The target is D,D-heptose 1,7-bisphosphate phosphatase from Actinomycetes.

Target sequence: MDRSGLDWCLFLDRDGVINRRLPDDYVRRWEQFEFLPEATTALGVLTNWAPHTVIVTNQQGVGKGLMSRAALDDIHSRLVEEIQMAGGRIDQVLACVHLASDHCACRKPQAGLAVQWLAEHPSLAGEKSVMVGDTASDVRMARNLARVTGGCTAVLVGDAESDPPSDLRVGSLAELASLVAHEERGGR

Starting minibinder sequence: RRIVKANYKEAKKLLKDGYRILYLFGFLGGKMYFYDLTDDSDDEISSIIDKFPSDETIFYVFIPR

Structure prediction before any mutation:
């Protein structure tokens, strides 16, 4: 990942990347939110590596009426605080709260949230974006972003199948953090 | 490619000034819409922009460098 000296954005999925997914449910209250093992420590490393760090998440639970927007905002405010206390940084949390049937371009695999962020930060090298997610939808979002920016590296966390395949697969954010911390060895 | 943040009038002006519009994200009713315009005529592109006819509308317009 040759991005030294460039201004660019690391886009991160929330569920299954930062926090544990709930089986057949949504994280609707802070008490249900559980960081994945070493996620906060890993984000400390990753946000030192990346000049900008933005969460991009689908939160259909709001559109379904299962939680309020205020409840979602509370969850996001608290997770940003926990990440900051661990030495990390989240520049912004972007959420699509629409139903899948609404067909909003903000819902992954559409790239609208990332496009909006990049348009409001025009000095960034949008073609050097990185998208980290745990599903095929996240990899497809990276490909959709690349269509309009000229590039986006897709990193897949875990074992999900994806078509198209990701550019890189890791077992966890901690593994990704380890890889970028070894970047000084010249990217062997 | 270059992303230009534009309202309705500014997006129309880009067409009038001869810019090729490649992609456009637009907003209607609190939802974001995406259009791939690489094969569209200027008249077709103008019709798409006209779906959002307000100076308060925000577009993200992709043009060649």
């Amino acid at each position: 990942m040759d991005r030294s000296g460039l201004d660019w954005c690391l886009f991160l999925d929330r569920d299954g990347v930062i926090n544990r997914r709930l089986p057949d449910d949504y994280v609707r209250r802070w008490e249900q939110f559980e960081f994945l093992p070493e996620a906060t420590t890993a984000l400390g490393v990753l946000t030192n590596w990346a000049p900008h760090t933005v969460i991009v998440t689908n939160q259909q639970g709001v559109g379904k009426g299962l939680m309020s927007r205020a409840a979602l905002d509370d969850i996001h405010s608290r997770l940003v605080e926990e990440i900051q206390m661990a030495g990390g940084r989240i520049d912004q949390v972007l959420a699509c709260v629409h139903l899948a049937s609404d067909h909003c371009a903000c819902r992954k695999p559409q790239a609208g949230l990332a496009v909006q962020w990049l348009a409001e930060h025009p000095s960034l090298a949008g073609e050097k974006s990185v998208m980290v997610g745990d599903t095929a939808s996240d990899v497809r979002m990276a490909r959709n972003l690349a269509r309009v920016t000229g590039g986006c590296t897709a990193v897949l966390v875990g074992d999900a199948e994806s078509d198209p395949p990701s550019d890189l697969r890791v077992g966890s954010l901690a593994e990704l953090a380890s890889l970028v911390a070894h970047e000084e060895r010249g990217g062997r | 490619r270059r992303i230009v943040k534009a309202n309705y009038k500014e997006a129309k002006k880009l067409l009038k000034d001869g810019y090729r519009i490649l992609y456009l994200f637009g907003f209607l009713g609190g939802k974001m819409y995406f259009y791939d315009l690489t094969d569209d005529s200027d008249d077709e592109i103008s019709s798409i922009i006209d779906k959002f006819p307000s100076d308060e509308t925000i577009f993200y317009v992709f043009i060649p460098r």

All structures and binding outcomes here are computed, not measured.

Is alanine in place of the binder's Gly26 likely to make it stickier toward the target? Yes, it is predicted to be far stickier, and this design becomes the current lead. Neither residue at this second-strand position keeps a steady contact with the target. Elsewhere, binder Asp36 now rests against target Arg147, and binder Tyr60 gains a hydrogen bond to target Gln116. The benefit may be indirect, with alanine steadying a strand that glycine leaves flexible.

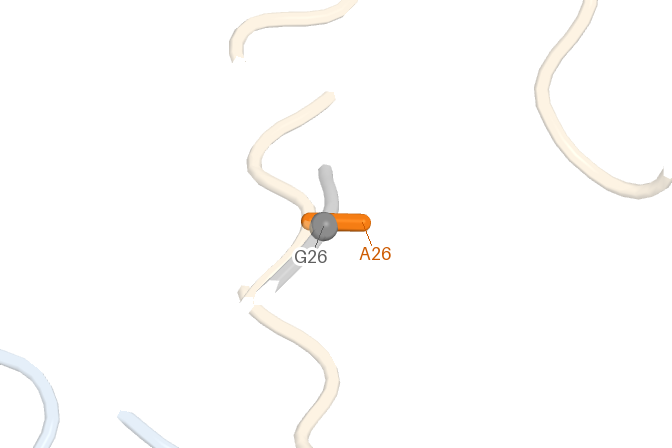
Alanine (orange) in place of Gly26 (gray), with no target residue, blue in other close-ups, near enough to be drawn. Here and below, any dashes link polar atoms that lie close in one sampled model; some don't hold up in repeat predictions, and the text doesn't count them.

So if I introduce phenylalanine in place of binder Tyr23, does binding go down? No, predicted binding holds about steady, and the current lead stays. On the second strand, either ring lies against target Arg147 and Val148. Phenylalanine gives up tyrosine's hydrogen bond to the Arg147 backbone, which suggests that this bond adds little.

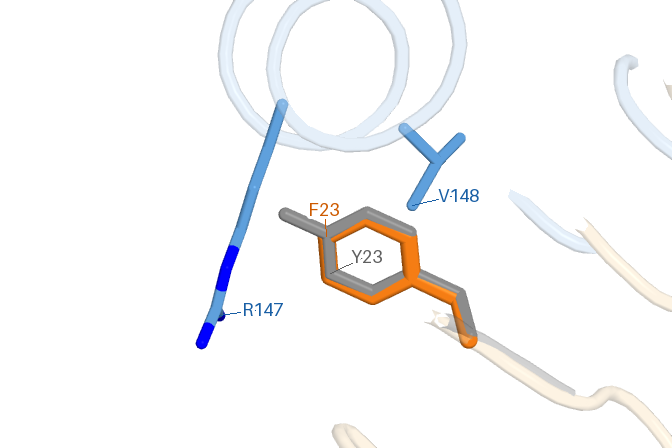
Phenylalanine in place of Tyr23, beside target Arg147 and Val148.

Does alanine in place of binder Phe62 weaken or strengthen the association with the target? It strengthens the predicted association, and the replacement is carried forward. The fourth-strand ring touches target Val115 and Val148, whereas alanine only grazes Val148. Binder Ile3 now reaches both valines and binder Phe25 reaches Val148, although binder Phe34, Asp36 and Tyr60 lose their packing against target Val148, Arg147 and Val115, respectively. Removing the bulky ring may let its neighbors settle onto this hydrophobic patch.

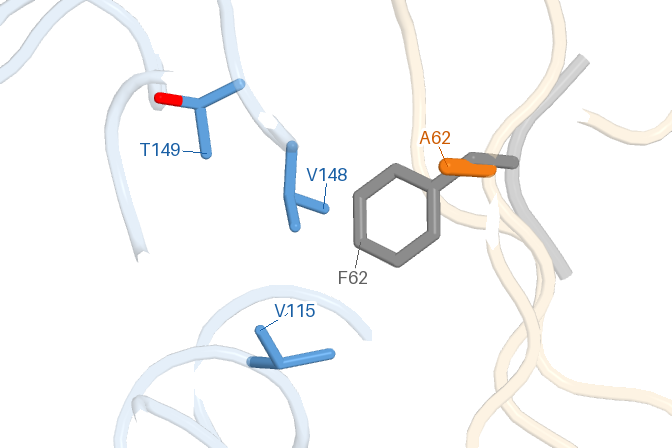
Alanine in place of Phe62, with target Val115, Val148 and Thr149.

Which direction does affinity move with phenylalanine in place of binder Tyr23, now that Ala62 is present? Hardly anywhere in the prediction, so the current lead keeps tyrosine. Both rings again meet target Arg147 and Val148, and the hydroxyl still seems dispensable.

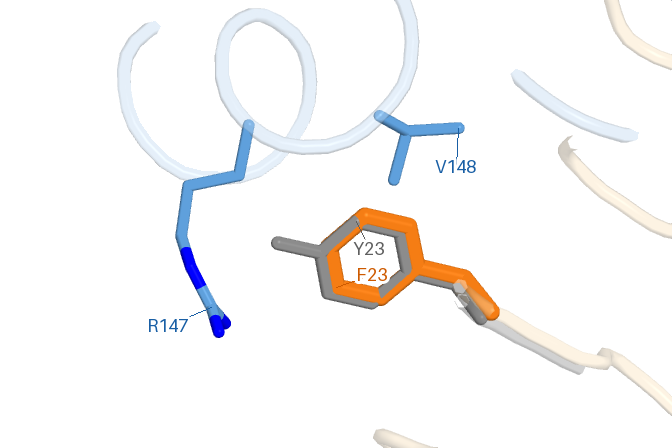
Phenylalanine in place of Tyr23, next to target Arg147 and Val148.

Is tryptophan in place of the binder's Phe25 likely to make it stickier? No, it is predicted to be far less sticky, and the replacement is dropped. From the second strand, phenylalanine nestles among target Ala105, Gly112, Val115 and Val148. With tryptophan, the binder takes a different pose, and the new ring meets target Leu168 and Leu179. The larger side chain probably does not fit the original site.

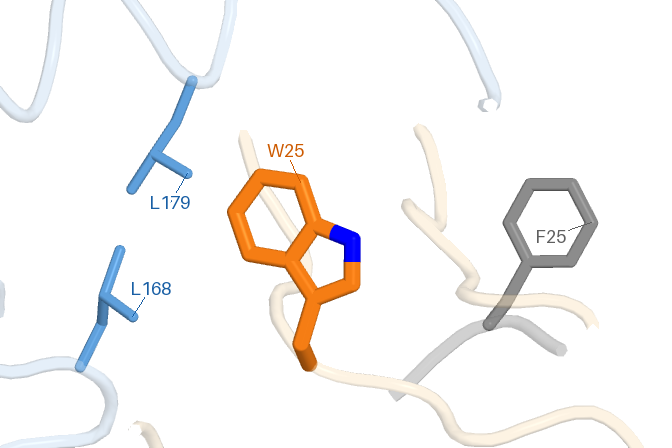
Tryptophan in place of Phe25, near target Leu168 and Leu179, with the old binder laid onto the new pose.

If I introduce aspartate in place of binder Phe25, leucine in place of Phe34 and methionine in place of Asp36, does binding go down? Yes, predicted binding drops sharply, and the current lead stands. Beforehand, Phe25 fills its hydrophobic site, while on the third strand Phe34 skims target Ala105, Gln110 and Arg147, and binder Asp36 forms a salt bridge with that arginine. The new design cannot be placed reliably on the target. Burying a charge and losing the salt bridge are plausible costs, but they cannot be separated.

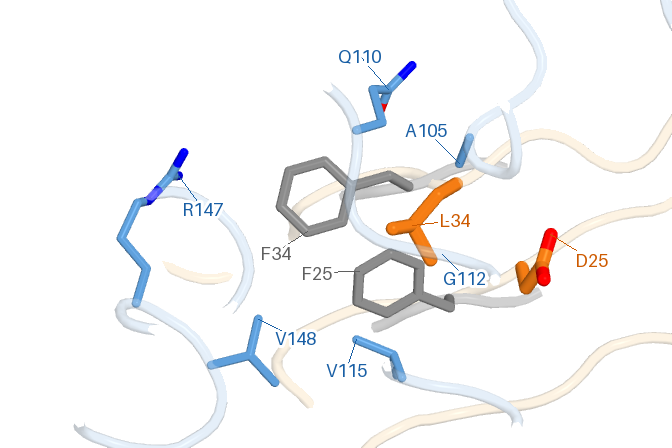
Leucine in place of Phe34 and aspartate in place of Phe25, laid onto the earlier pose near target Ala105, Gly112, Val115, Arg147 and Val148.

Does a binder with phenylalanine in place of Arg1, alanine in place of Lys5 and tyrosine in place of Phe34 associate more weakly or more strongly? Far more weakly, by prediction, so none is kept. In the opening loop, Phe1 touches target Val148 and Thr149 but lacks arginine's hydrogen bond to the backbone of target Arg147. On the first strand, Ala5 loses lysine's packing and salt bridge with target Glu120 and merely brushes target Ala119. Binder residue 34 remains peripheral. The lost polar contacts may be responsible, though no replacement is tested alone.

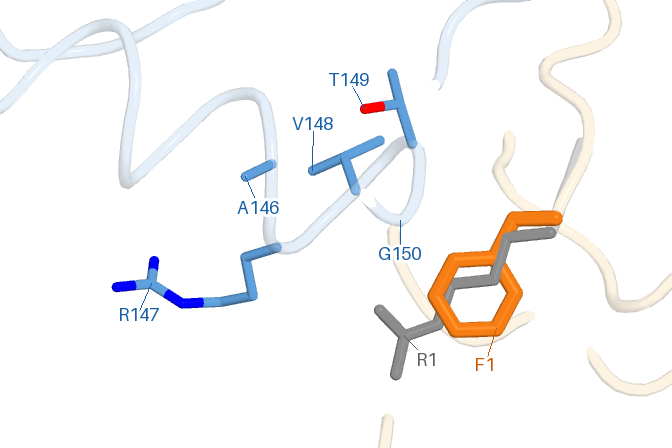
Phenylalanine in place of Arg1, beside target Arg147, Val148 and Thr149.

Which direction does affinity move with phenylalanine in place of binder Tyr23, lysine in place of Phe27 and glutamate in place of Pro64? Predicted affinity moves upward, and all three enter the current lead. Phe23 keeps the contacts with target Arg147 and Val148. On the second strand, Lys27 forms a hydrogen bond to target Gln116, which phenylalanine hardly reaches. Position 64, on the fourth strand, has no lasting target contact either way. Meanwhile, binder Ile3 leaves target Val115, binder Tyr60 loses its hydrogen bond to Gln116, and binder Arg65 loses a salt bridge to target Glu127. No single replacement can take the credit.

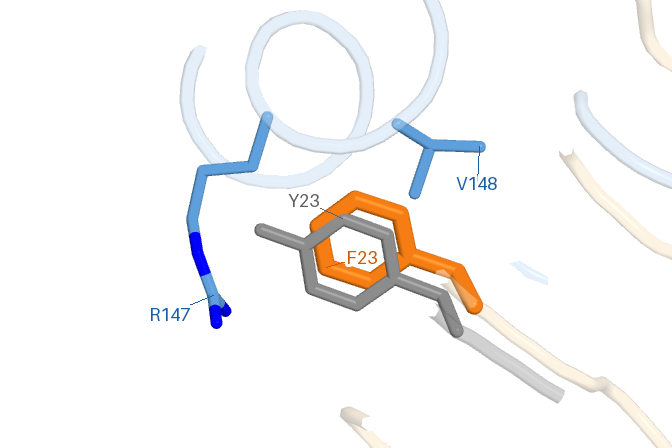
Phenylalanine in place of Tyr23, with target Arg147 and Val148.

Is lysine in place of the binder's Tyr60 likely to make it stickier? No, it is expected to be far less sticky, so tyrosine stays. The fourth-strand ring lies across target Gln116 and Ala119, whereas lysine reaches only Ala119. Binder Lys27 also loses its hydrogen bond to Gln116, although binder Lys5 gains contact with target Glu120. A broad ring seems to cover this helix better than a thin, flexible chain.

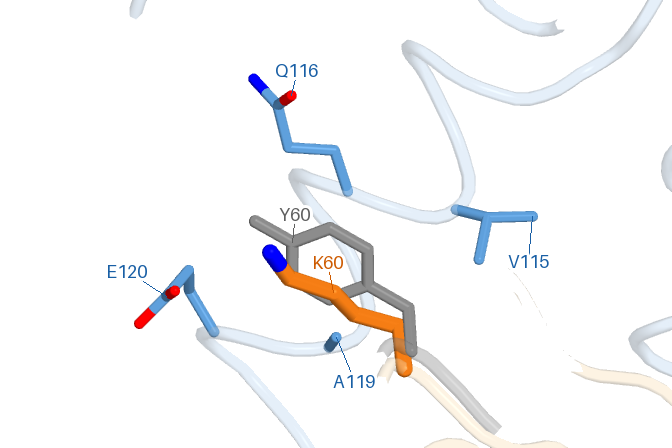
Lysine in place of Tyr60, with target Val115, Gln116, Ala119 and Glu120.

So if I introduce leucine in place of binder Lys27, does binding go down? No, computed binding holds about steady, and the current lead is unchanged. Leucine only brushes target Gln116 and cannot make lysine's hydrogen bond. Binder Tyr60 regains its own bond to that glutamine, which may compensate.

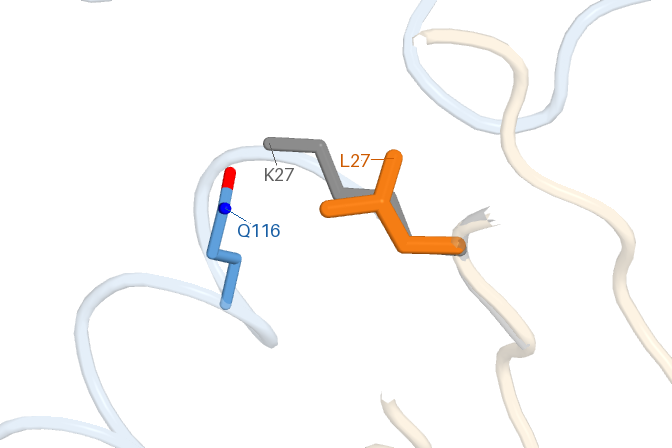
Leucine in place of Lys27, beside target Gln116.

Do phenylalanine in place of binder Val4, threonine in place of Gly30 and tryptophan in place of Tyr33 weaken or strengthen the association? Together they are predicted to do neither, and none is kept. Before and after, first-strand position 4 only skims target Ala119 and Pro122, as third-strand position 33 does target Ala105. In a loop, Thr30 keeps glycine's backbone hydrogen bond to target His98 and adds another, while binder Ile3 loses contact with target Leu118. An extra hydrogen bond need not bring a net gain.

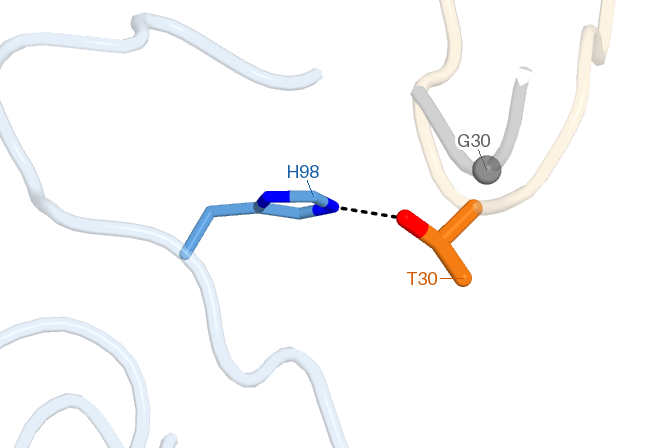
Threonine in place of Gly30, beside target His98.

Which direction does affinity move with valine in place of binder Met32? Downward in the prediction, so methionine stays. Both third-strand residues touch target Ala105 and share a backbone-to-backbone hydrogen bond with it. Methionine also extends to target Gly112 and Gln116, whereas valine meets target Cys104. The shorter reach probably explains the loss, even though binder Ile3 regains target Val115.

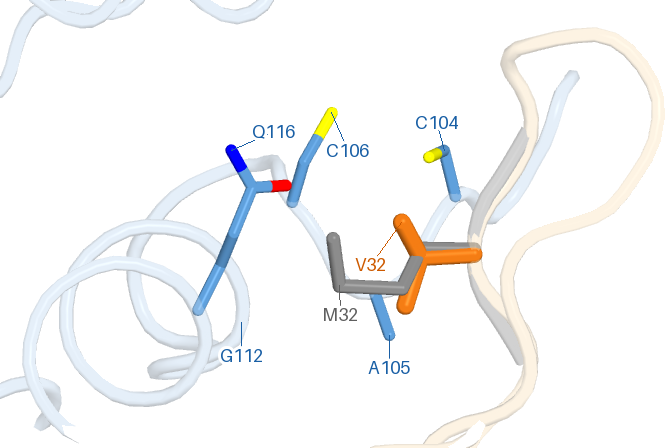
Valine in place of Met32, with target Cys104, Ala105, Gly112 and Gln116.

Is serine in place of the binder's Phe23 likely to make it stickier? No, it is predicted to be less sticky, and the current lead stands. The ring rests on target Arg147 and Val148, while serine scarcely reaches Val148. Binder Phe25 also trades that valine for target Ala111, and binder Ile3 picks up target Val115. Since tyrosine and phenylalanine fare alike here, the missing ring surface is the likely cost.

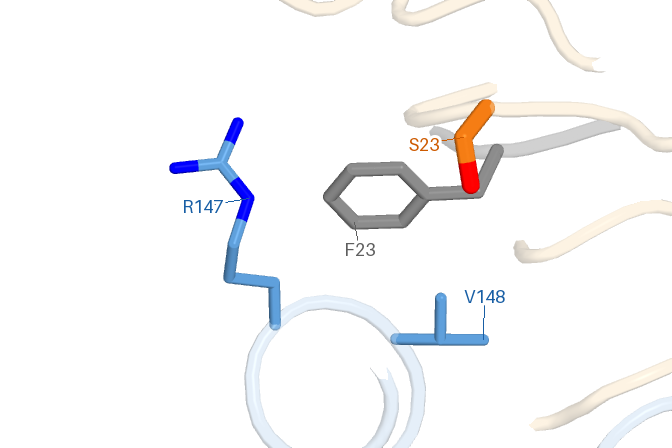
Serine in place of Phe23, beside target Arg147 and Val148.

If I introduce methionine in place of binder Arg1, histidine in place of Phe23 and glutamate in place of Phe34, does binding go down? Yes, modelled binding drops, and none is carried forward. Met1 touches target Val148 but loses arginine's hydrogen bonds to the backbone of target Arg147 and Val148. His23 keeps the ring contacts and bonds to the Arg147 backbone, while Glu34 stays as marginal as phenylalanine. Losing Arg1 may matter, but so may the added polarity at the other positions.

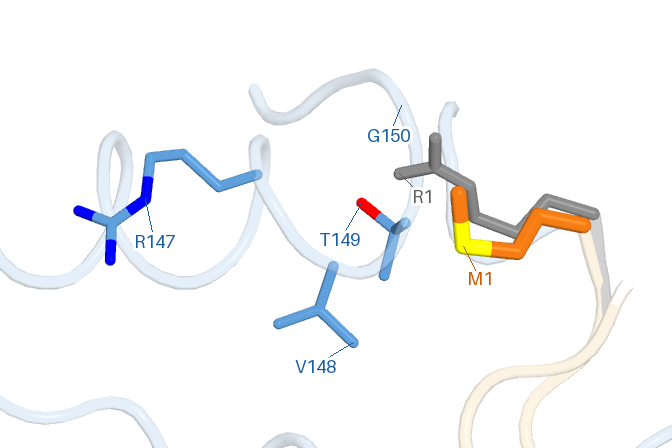
Methionine in place of Arg1, with target Arg147, Val148, Thr149 and Gly150.

Do valine in place of binder Lys5, methionine in place of Phe23 and leucine in place of Lys31 weaken or strengthen the association? They greatly weaken the predicted association and are dropped. In the current lead, Lys5 meets target Ala119 and Phe23 covers target Arg147 and Val148. Binder Lys31, on the third strand, lies along target Asp102 and Cys104 and bonds to the Asp102 backbone. The new design has no dependable pose, so its contacts cannot show which replacement hurts.

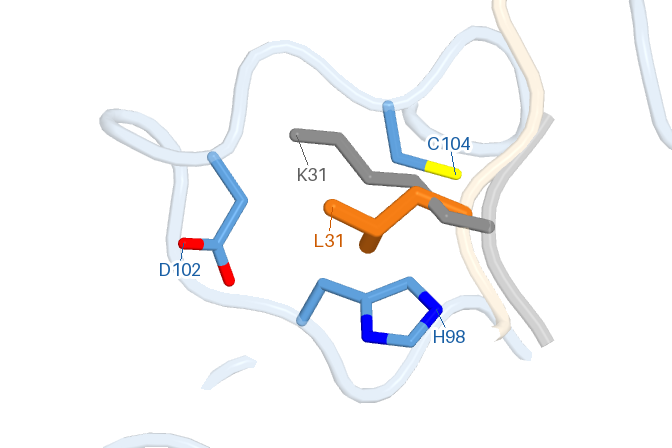
Leucine in place of Lys31, with target His98, Asp102 and Cys104.

Which direction does affinity move with leucine in place of binder Ile3? Predicted affinity stays roughly put, and isoleucine remains. Both first-strand side chains touch target Leu118, Ala119 and Val148. Leucine exchanges target Thr149 for Val115, and binder Tyr60 gains contact with target Glu120. This patch appears to accept either hydrophobic shape.

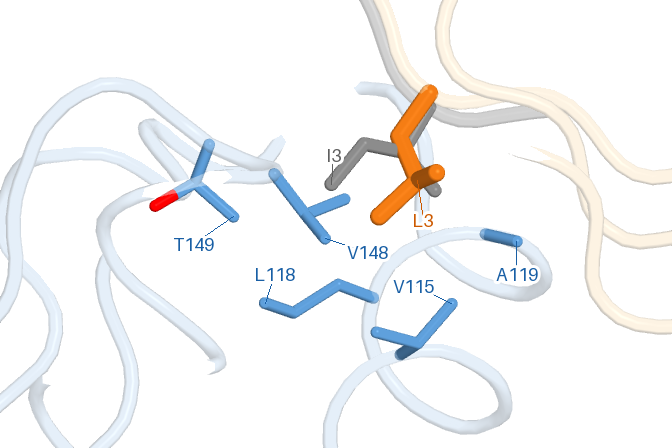
Leucine in place of Ile3, among target Val115, Leu118, Ala119, Val148 and Thr149.

The best design overall carries phenylalanine in place of Tyr23, alanine in place of Gly26, lysine in place of Phe27, alanine in place of Phe62 and glutamate in place of Pro64. It is predicted to bind far better than the start, with a confidently modelled interface.

Its sequence: RRIVKANYKEAKKLLKDGYRILFLFAKLGGKMYFYDLTDDSDDEISSIIDKFPSDETIFYVAIER

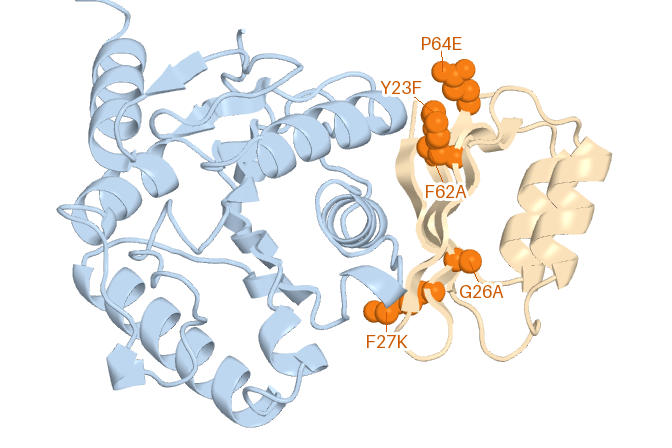
The whole final complex, with the target pale blue, the binder pale orange and side chains that differ from the start as orange spheres.

The predictions favor a binder whose strands lay well-sized hydrophobic side chains over the target helices around Val115, Ala119 and Val148. On the binder, that means isoleucine or leucine at 3, phenylalanine or tyrosine at 23, phenylalanine at 25, a long methionine at 32 and tyrosine at 60. Alanine is favored at 26 and 62, despite little direct contact.

Around this core, the favored design has polar links from binder Arg1 and Asp36 to target Arg147, and from binder Gly30, Lys31 and Met32 to target His98, Asp102 and Ala105, respectively. Either Lys27 or Tyr60 of the binder can bond to target Gln116. The predictions disfavor tryptophan at binder position 25, serine at 23, valine at 32 and lysine at 60. More tentatively, since these come only in combination, they argue against putting a charge at 25 or removing the binder's Arg1, Lys5, Lys31 or Asp36.